Designing a minibinder for a RimI-like acetylase

The surface covered here belongs to a ribosomal protein S18 acetylase RimI-like enzyme from Paenibacillaceae. It runs from a helical region rich in acidic side chains, across strands bearing both greasy and charged groups, to the neighbouring loops. All structures and outcomes below are computed, so however reasonable an effect on binding looks, it has not been measured.

Target sequence, possibly one domain of the enzyme: MSRAVEAPPLQLAPMTERDGQAICTWRYPEPYHLFKWPDWDDMVREEKEFADPELRRLQYLAVRNAADDSLVGYVQLFPMERTIRLGMGLRPDCCDRGWGAHLTRLVVQEASRRQPEAEIDLEVEQWNRRAIRAYEKAGFVVTDQYERRASHGIVRVNCMVWQGMA

Starting binder, 74 residues: MRRRRRRYRFGGGYDNPFLFDIVSFFLRLFLRANGISEDDEDVDYYYRKIRKLIQLNYPIYLYLYLYLKEKEEE

Predicted structure:
């Protein structure tokens, strides 16, 4: 059965507190094992990101499988001057199913709706070929490369900008 | 100038070091303006509140950060 031709019925929806709690439990296999959030209690104590109700409402969305209403991912849309910076992730058991490009297209549509004239960009670590391929399929191109500090050390990242074609 | 702007063109999310730098800059200004020691037990609380403020208003604070940093270096 070919997975490459199936378009999953994904929807973007308001993120709930329960969604945030679930996302903080997600753990990925190597080499993606460092892509994790702190435990929910730590997130609340630190008032970080989607643990804060206002940031969650304004900058985060849940990704749901429309067929069964299950939580399958998350999105951040971070407004900058004339740019919206994207972040996104899929639930661990939903990775490697070819959903990344479809999710990315949905997120671009939402970013464009929020700020029609904004540039849409993202950062991705250079080793993460899976994510880079998904972004390329959705119409992103690499426009810059640089190093940045992450929790696991200095990493090289690509900055990719959406160019309007998928 | 192009290189400097590019370094600051990433948004929030977990583990954002440029946000950390901007927040730390404004935290120091806040502490100094209010006569609060950097060793004060409430500094972590102030950091979290300033971080949220900056995340919600990032374009304004990025502009101000770059402007003030240039003035400081003169």
């Amino acid at each position: 059965m070919s997975r490459a031709v199936e378009a999953p019925p994904l929807q973007l929806a308001p993120m709930t507190e329960r969604d945030g709690q679930a996302i903080c439990t997600w753990r990925y296999p190597e080499p993606y094992h460092l892509f994790k959030w702190p435990d929910w209690d730590d997130m609340v104590r630190e008032e970080k990101e989607f643990a804060d109700p206002e940031l969650r409402r304004l900058q985060y969305l849940a990704v749901r499988n429309a067929a069964d209403d299950s939580l399958v991912g998350y999105v951040q849309l971070f407004p900058m001057e004339r740019t919206i910076r994207l972040g996104m992730g899929l639930r661990p058991d939903c990775c490697d199913r070819g959903w990344g490009a479809h999710l990315t297209r949905l997120v671009v549509q939402e970013a464009s709706r929020r700020q029609p004239e904004a540039e849409i960009d993202l950062e991705v670590e250079q080793w993460n070929r899976r994510a880079i391929r998904a972004y390329e399929k959705a119409g992103f191109v690499v426009t810059d490369q640089y190093e940045r500090r992450a929790s696991h050390g200095i990493v090289r990242v690509n900055c990719m900008v959406w160019q309007g074609m998928a | 100038m192009r290189r400097r702007r590019r370094r600051y063109r990433f948004g929030g999310g977990y583990d954002n070091p440029f946000l950390f730098d901007i927040v730390s800059f404004f935290l120091r200004l806040f502490l100094r303006a209010n006569g609060i020691s950097e060793d004060d037990e409430d500094v972590d609380y102030y950091y979290r509140k300033i971080r949220k403020l900056i995340q919600l208003n990032y374009p304004i604070y990025l502009y101000l950060y770059l402007y003030l940093k240039e003035k400081e270096e003169e």

The binder lays its long N-terminal loop over the target's strands. Its first helix begins beside the target's Arg149, its second faces the acidic region, and its third begins against the target's Phe78 and Met80. Every edit is to the binder, and each design is compared with the reference, the best design so far.

Design 1. What happens on changing arginine 9 to tyrosine in the loop and arginine 48 to lysine in the second helix?

Result: Predicted affinity rises, and this becomes the reference. Tyr9 gives up arginine's salt bridges to the target's Glu119 and Asp121 and lies against Met80, Thr83 and Arg85, a surface that plausibly suits an aromatic ring. The binder's Arg6 takes over the pairing with Asp121. Lys48 trades a salt bridge with the target's Glu47 for a hydrogen bond to the backbone of Arg45. Either edit could supply the gain.

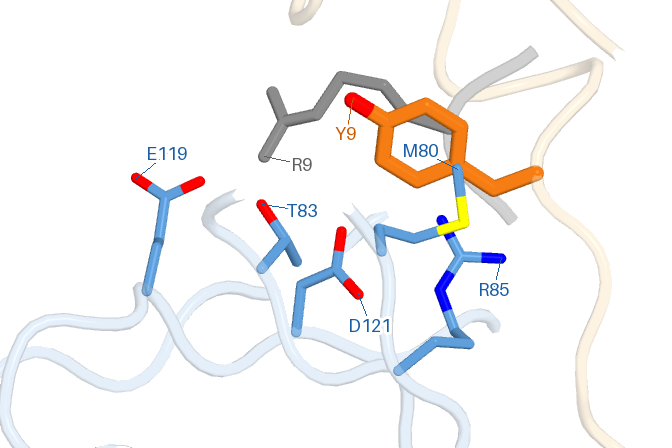
Arginine 9 to tyrosine, with the old side chain gray, the new one orange, and the target's Met80, Thr83, Arg85, Glu119 and Asp121 blue. Each close-up shows one of several predicted models, with close polar atoms joined by dashes; only those that persist from model to model count as bonds in the text.

Design 2. What about glycine 13 to glutamate, glutamine 55 to threonine and leucine 62 to isoleucine?

Result: The design is far less likely to bind, by the model, and has no reliable pose. In the reference, the backbone of loop residue Gly13 hydrogen-bonds to the target's Gln76. Gln55, in the second helix, hydrogen-bonds to the target's Glu49, a reach threonine may lack. Leu62, in the third helix, only grazes the target's Met80.

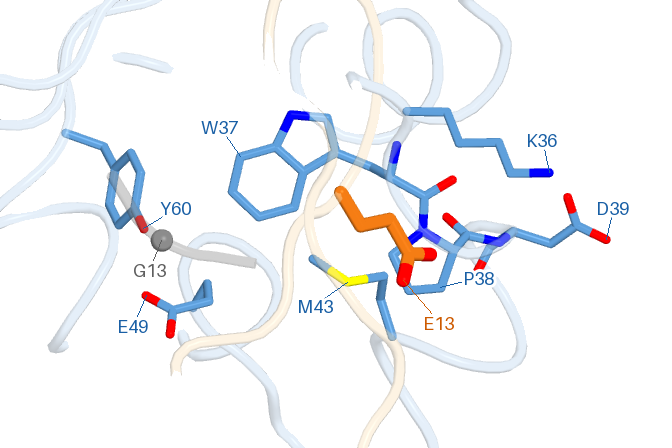
Glycine 13 to glutamate, overlaid on the earlier pose near the target's Trp37, Pro38, Asp39 and Glu49.

Design 3. How does the binder fare with lysine 48 to arginine, tyrosine 58 to arginine and proline 59 to alanine?

Result: Predicted affinity falls sharply, and no dependable placement emerges. Tyr58 and Pro59 had covered the target's Phe78, Met80 and Glu81. Since the starting binder already carried Arg48, suspicion rests mainly on replacing these rings with a charge and a methyl group.

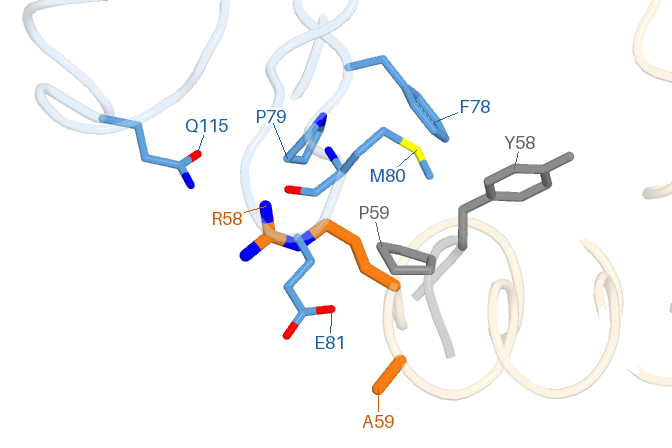
Tyrosine 58 to arginine and proline 59 to alanine, overlaid on the earlier pose by the target's Phe78, Met80 and Glu81.

Design 4. What follows from arginine 7 to glutamine and tyrosine 8 to leucine, both in the loop?

Result: The pair is predicted to be very harmful. Gln7 rests on the target's Tyr146 as arginine did, and neither residue at position 8 makes a lasting contact. The binder shifts, and its Gly12 and Asp15 lose contacts with the target's Gln76 and Ser151, respectively. Contacts at the edited positions do not explain the loss.

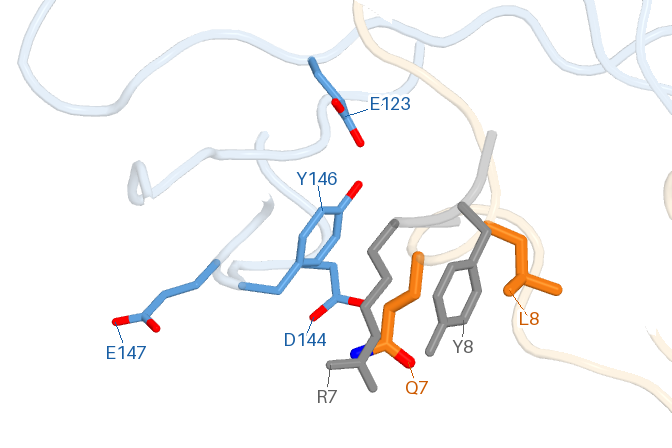
Arginine 7 to glutamine and tyrosine 8 to leucine, near the target's Glu123, Asp144 and Tyr146.

Design 5. What do glycine 11 to alanine and tyrosine 14 to proline do, further along the loop?

Result: Predicted affinity increases, and both edits enter the reference. Position 11 only brushes the target before and after. Pro14 keeps tyrosine's packing against the target's Lys36 and Trp37, loses Phe35, and adds a backbone hydrogen bond to the target's Lys48. The backbone of the binder's Phe10 now bonds to the target's Arg85. Both edits restrict backbone motion, which may help the loop hold its bound shape.

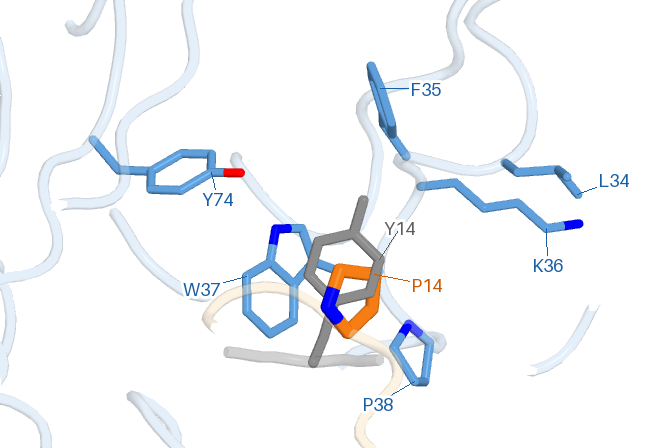
Tyrosine 14 to proline, beside the target's Phe35, Lys36, Trp37 and Pro38.

Design 6. What is the effect of proline 17 to tryptophan in the first helix and arginine 51 to threonine in the second?

Result: These edits are predicted to impair binding severely. Trp17 spreads over the target's Arg149, Ala150 and Ser151 but lacks proline's backbone hydrogen bond to Arg149. Thr51 loses arginine's bond to the backbone of the target's Glu46, probably because it is too short.

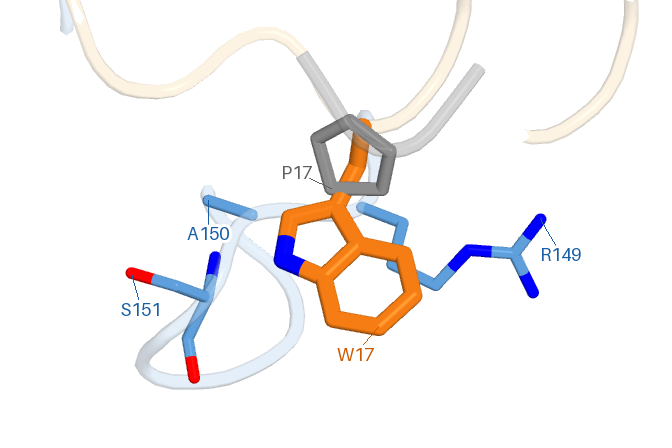
Proline 17 to tryptophan, against the target's Arg149, Ala150 and Ser151.

Design 7. What comes of arginine 6 to lysine, arginine 7 to leucine and arginine 51 to methionine?

Result: Predicted affinity drops steeply, with no trustworthy pose. Arg6 had formed salt bridges with the target's Glu119 and Asp121, Arg7 had lain on Tyr146, and Arg51 had bonded to the backbone of Glu46. Lysine keeps the charge but lacks arginine's broad hydrogen-bonding tip, and the other replacements are nonpolar. Any of these losses could matter.

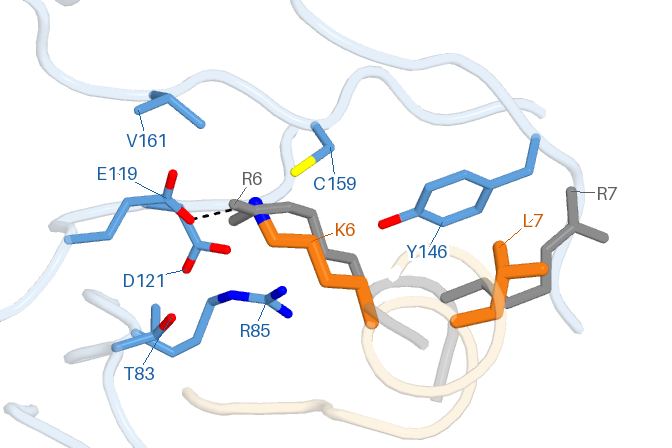
Arginine 6 to lysine and arginine 7 to leucine, near the target's Glu119, Asp121 and Tyr146.

Design 8. How about phenylalanine 10 to tryptophan, aspartate 15 to tyrosine and tyrosine 58 to leucine?

Result: By the model, binding is much less likely, and the binder's position is uncertain. In the reference, Phe10 sits against the target's Phe78, Asp15 hydrogen-bonds to Ser151, and Tyr58 covers Met80. Larger rings may crowd the loop, while leucine offers Met80 less surface.

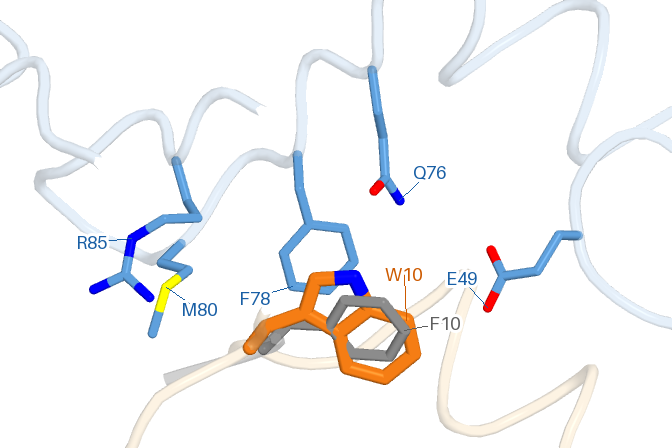
Phenylalanine 10 to tryptophan, near the target's Gln76, Phe78, Met80 and Arg85.

Design 9. What happens with arginine 6 to glutamine, aspartate 21 to phenylalanine and lysine 52 to phenylalanine?

Result: The combination is predicted to be highly harmful and yields no convincing pose. Each edit removes a charge that had an opposite partner on the target: Arg6 had Glu119 and Asp121, Asp21 in the first helix had Arg149, and Lys52 in the second had Asp52 and Glu54. Losing these salt bridges is a plausible cause.

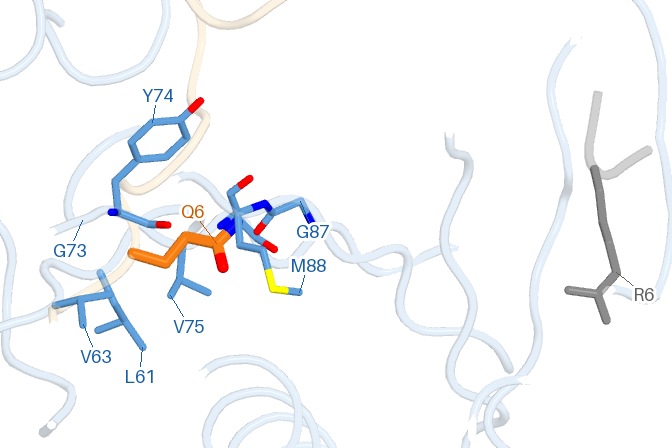
Arginine 6 to glutamine, overlaid on the earlier pose near the target's Tyr74, Gln76 and Gly87.

Design 10. What do lysine 52 to asparagine and glutamine 55 to isoleucine do in the second helix?

Result: Predicted affinity decreases greatly, and the model cannot place the binder with confidence. Asparagine cannot replace lysine's salt bridges to the target's Asp52 and Glu54. Isoleucine cannot supply glutamine's side-chain hydrogen bonds to the target's Glu49 and Gln59. This face appears to need long, polar partners.

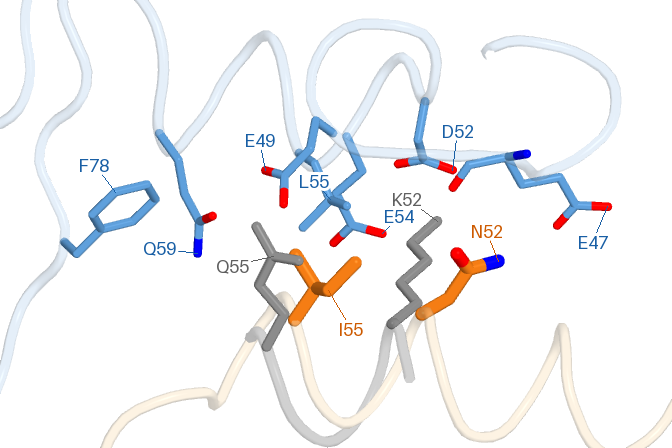
Lysine 52 to asparagine and glutamine 55 to isoleucine, overlaid on the earlier pose by the target's Glu49, Asp52, Glu54 and Gln59.

Design 11. What follows from phenylalanine 10 to leucine and proline 14 to phenylalanine?

Result: Predicted affinity falls a long way. The binder moves, and neither new residue keeps a stable contact. Position 10 leaves the target's Phe78 and Arg85, position 14 leaves Lys36, Trp37 and Lys48, and the binder's Asp15 lets go of the target's Ser151. Removing proline may have relaxed a useful bend.

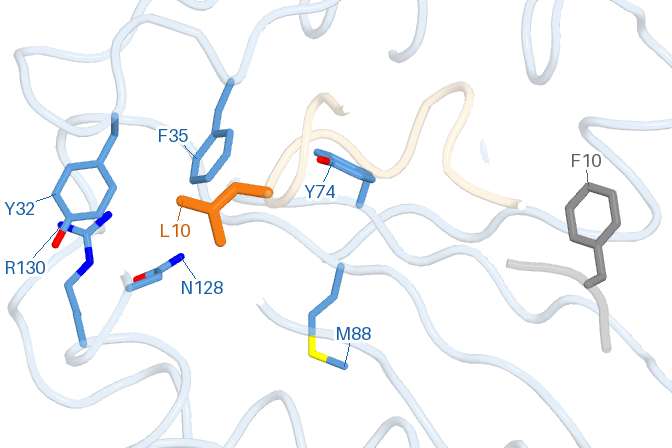
Phenylalanine 10 to leucine, with the old binder overlaid on the new pose near the target's Tyr32, Phe35 and Tyr74.

Design 12. How does the binder respond to arginine 7 to histidine, proline 17 to aspartate and proline 59 to valine?

Result: The edits are predicted to impair binding greatly. In a shifted pose, His7 leaves the target's Tyr146 and only skims Glu123. Asp17 hardly reaches the target's Arg149 despite their opposite charges, and the binder's Asp21 loses its salt bridge there. Val59 retains proline's contacts with the target's Met80 and Glu81, so the other edits look more responsible.

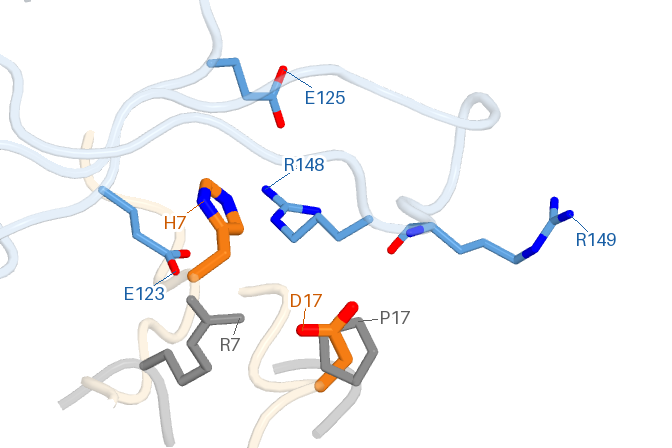
Arginine 7 to histidine and proline 17 to aspartate, with the old binder overlaid on the new pose near the target's Glu123, Arg148 and Arg149.

Design 13. What about arginine 6 to phenylalanine, proline 14 to aspartate and proline 17 to leucine?

Result: This design is less likely to bind, by the model. The pose changes, and Phe6 settles on the target's Tyr146 in place of the salt bridges to Glu119 and Asp121. Asp14 leaves the target's Lys36 and Trp37 to pair with Arg148, but lands near the like-charged Glu125. Leu17 keeps the packing on the target's Arg149 and Ala150 without the backbone bond. The new contacts apparently fail to repay those lost.

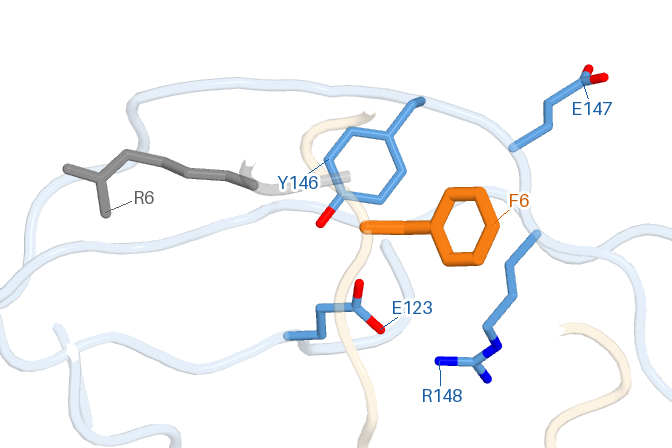
Arginine 6 to phenylalanine, with the old binder overlaid on the new pose near the target's Tyr146 and Arg148.

Design 14. What is the effect of phenylalanine 10 to tyrosine and leucine 56 to alanine?

Result: Predicted affinity decreases sharply, and no credible pose is found. Tyrosine adds a hydroxyl to a ring that lay against the target's Phe78. Alanine shortens a second-helix side chain that touched the target's Leu55. Either could disturb nonpolar packing.

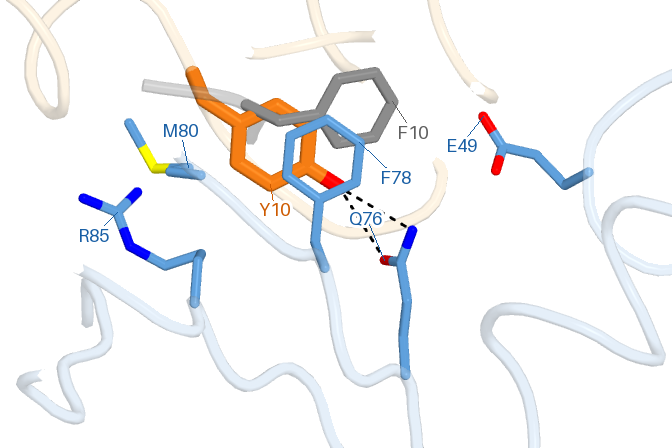
Phenylalanine 10 to tyrosine, near the target's Glu49, Gln76 and Phe78.

Design 15. What comes of arginine 7 to tyrosine and leucine 56 to asparagine?

Result: The model finds binding far less likely and gives no firm placement. Arg7 had packed against the target's Tyr146, with its backbone bonded to Arg148. Polar asparagine is probably a poor partner for the target's Leu55. Both designs that replace Leu56 fare badly, though neither isolates that edit.

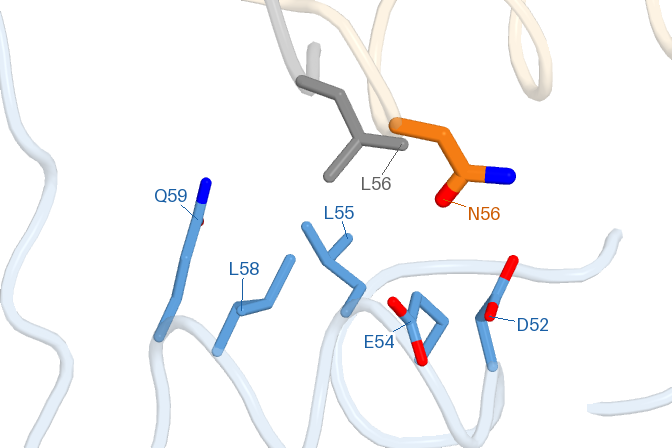
Leucine 56 to asparagine, near the target's Glu54, Leu55 and Leu58.

Design 16. How do arginine 7 to glutamine, tyrosine 9 to phenylalanine and glycine 13 to arginine fare together?

Result: They are predicted to be harmful. Gln7 stays on the target's Tyr146 but loses the backbone bond to Arg148. Phe9 keeps tyrosine's packing, while its backbone bond moves from the target's Arg148 to Arg85. Arg13 reaches the target's Phe35 and Glu125, where glycine had little contact. However, the binder's Phe10 loses its bond to the target's Arg85, and Arg6 comes close to that positive charge, which may offset the gains.

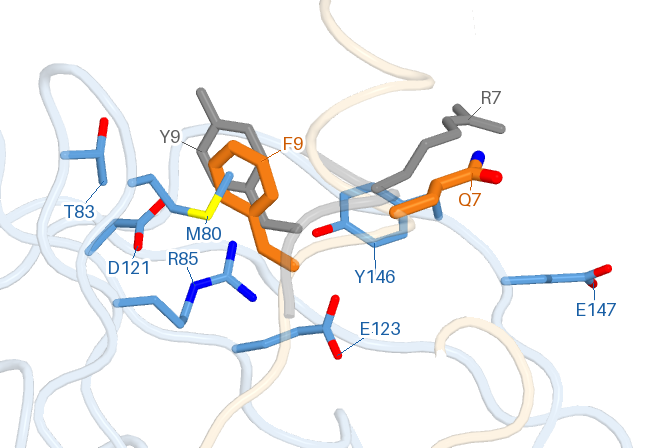
Tyrosine 9 to phenylalanine and arginine 7 to glutamine, by the target's Met80, Thr83, Arg85 and Tyr146.

Design 17. What happens on changing arginine 5 to glutamine, aspartate 15 to glutamate and proline 17 to glutamine?

Result: Predicted affinity falls heavily. In the loop, Gln5 loses the salt bridge to the target's Glu81, while Glu15 preserves the contacts with Ser151. Gln17 scarcely meets the target's Arg149, which proline had packed against and bonded to. Every design replacing Pro17 has lost ground, hinting that its ring helps shape the start of the helix.

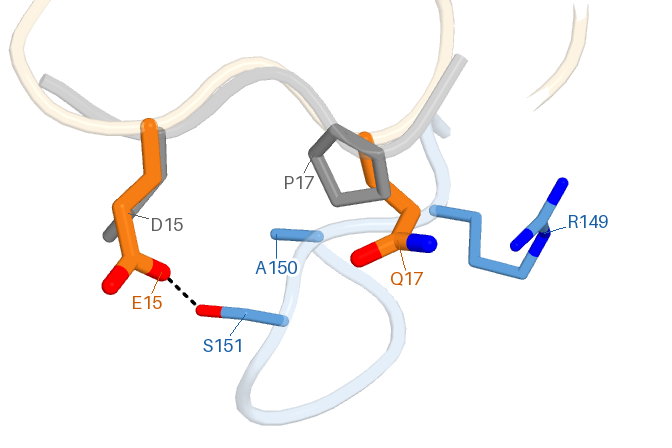
Aspartate 15 to glutamate and proline 17 to glutamine, beside the target's Arg149, Ala150 and Ser151.

Design 18. What do arginine 7 to glutamine, phenylalanine 10 to serine and glycine 13 to serine do?

Result: They are predicted to improve binding, and the design becomes the reference. The pose shifts, taking Gln7 from the target's Tyr146 to Met80 and Glu81, with hydrogen bonds to the Glu81 backbone and to Arg85. Ser10 gives up the target's Phe78 and hydrogen-bonds to Arg148, while Ser13 only brushes Trp37. The binder's Arg4 replaces Arg6 at the target's Glu119 and Asp121. Gln7 also appeared in designs 4 and 16, so its value seems to depend on the surrounding loop.

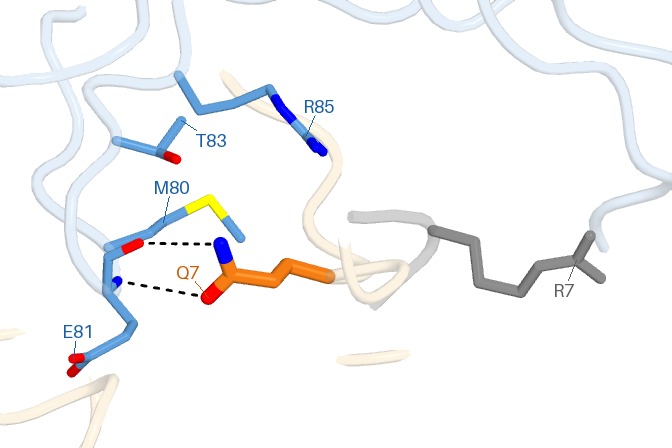
Arginine 7 to glutamine, with the old binder overlaid on the new pose by the target's Met80, Glu81, Thr83 and Arg85.

Design 19. What follows from tyrosine 9 to arginine in the loop and leucine 19 to phenylalanine in the first helix?

Result: Predicted affinity decreases greatly. Tyr9 had packed against the target's Phe78 and Met80 and bonded through its backbone to Arg85, but Arg9 holds no lasting contact. Nor does Phe19, where leucine had grazed the target's Glu49. The binder moves, and its Arg4 loses the target's Glu119. Together with design 1, this suggests that a ring suits position 9 better than arginine does.

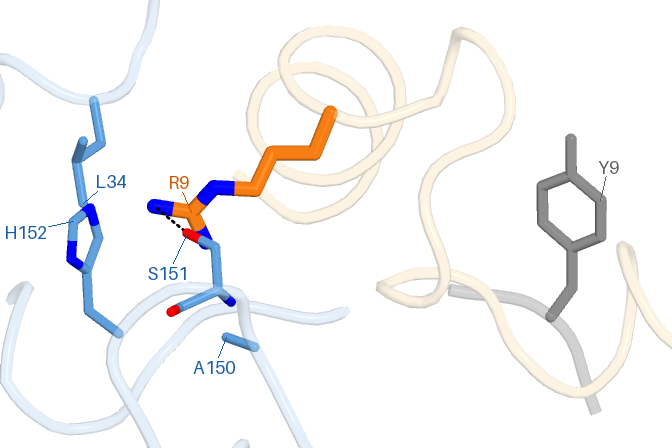
Tyrosine 9 to arginine, with the old binder overlaid on the new pose near the target's Leu34, Ala150, Ser151 and His152.

The best overall is design 18, which has a confidently modelled interface and is predicted to bind far better than the starting binder. It carries Gln7, Tyr9, Ser10, Ala11, Ser13, Pro14 and Lys48.

Final sequence: MRRRRRQYYSAGSPDNPFLFDIVSFFLRLFLRANGISEDDEDVDYYYKKIRKLIQLNYPIYLYLYLYLKEKEEE

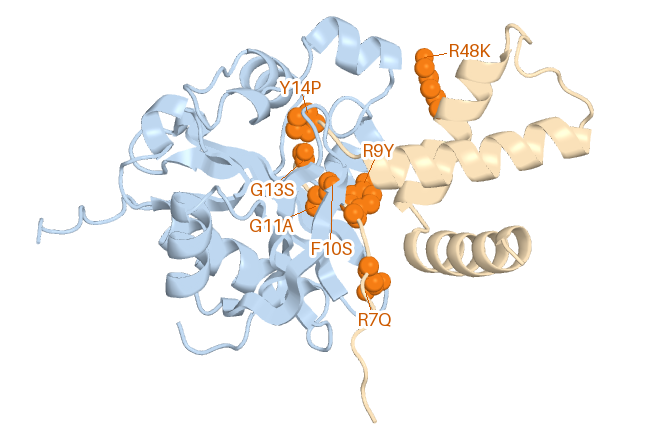
The final complex, with the target pale blue, the binder pale orange, and side chains that differ from the start as orange spheres.

What does this target want from a binder? Since the edits came in groups, preferences at single positions are inferences. Over the strands, the predictions favor covering the target's Phe78 and Met80 with the binder's Tyr9 and Tyr58, with Pro59 alongside. They favor an arginine facing the target's Glu119 and Asp121, supplied finally by Arg4, while the binder's Arg6 pairs with Asp144. In the loop they favor Gln7 together with small residues at 10, 11 and 13, and proline at 14 against the target's Trp37. Around the target's Arg149 and Ser151, they favor keeping the binder's Asp15, Pro17 and Asp21.

On the second helix, the predictions favor long, positive side chains at 48, 51 and 52 facing the target's acidic stretch, glutamine at 55 for its Glu49, and leucine at 56 for its Leu55. They weigh against removing those charges, replacing the prolines at 14 and 17, enlarging the ring at 10, or putting a charge at 9, 13 or 58.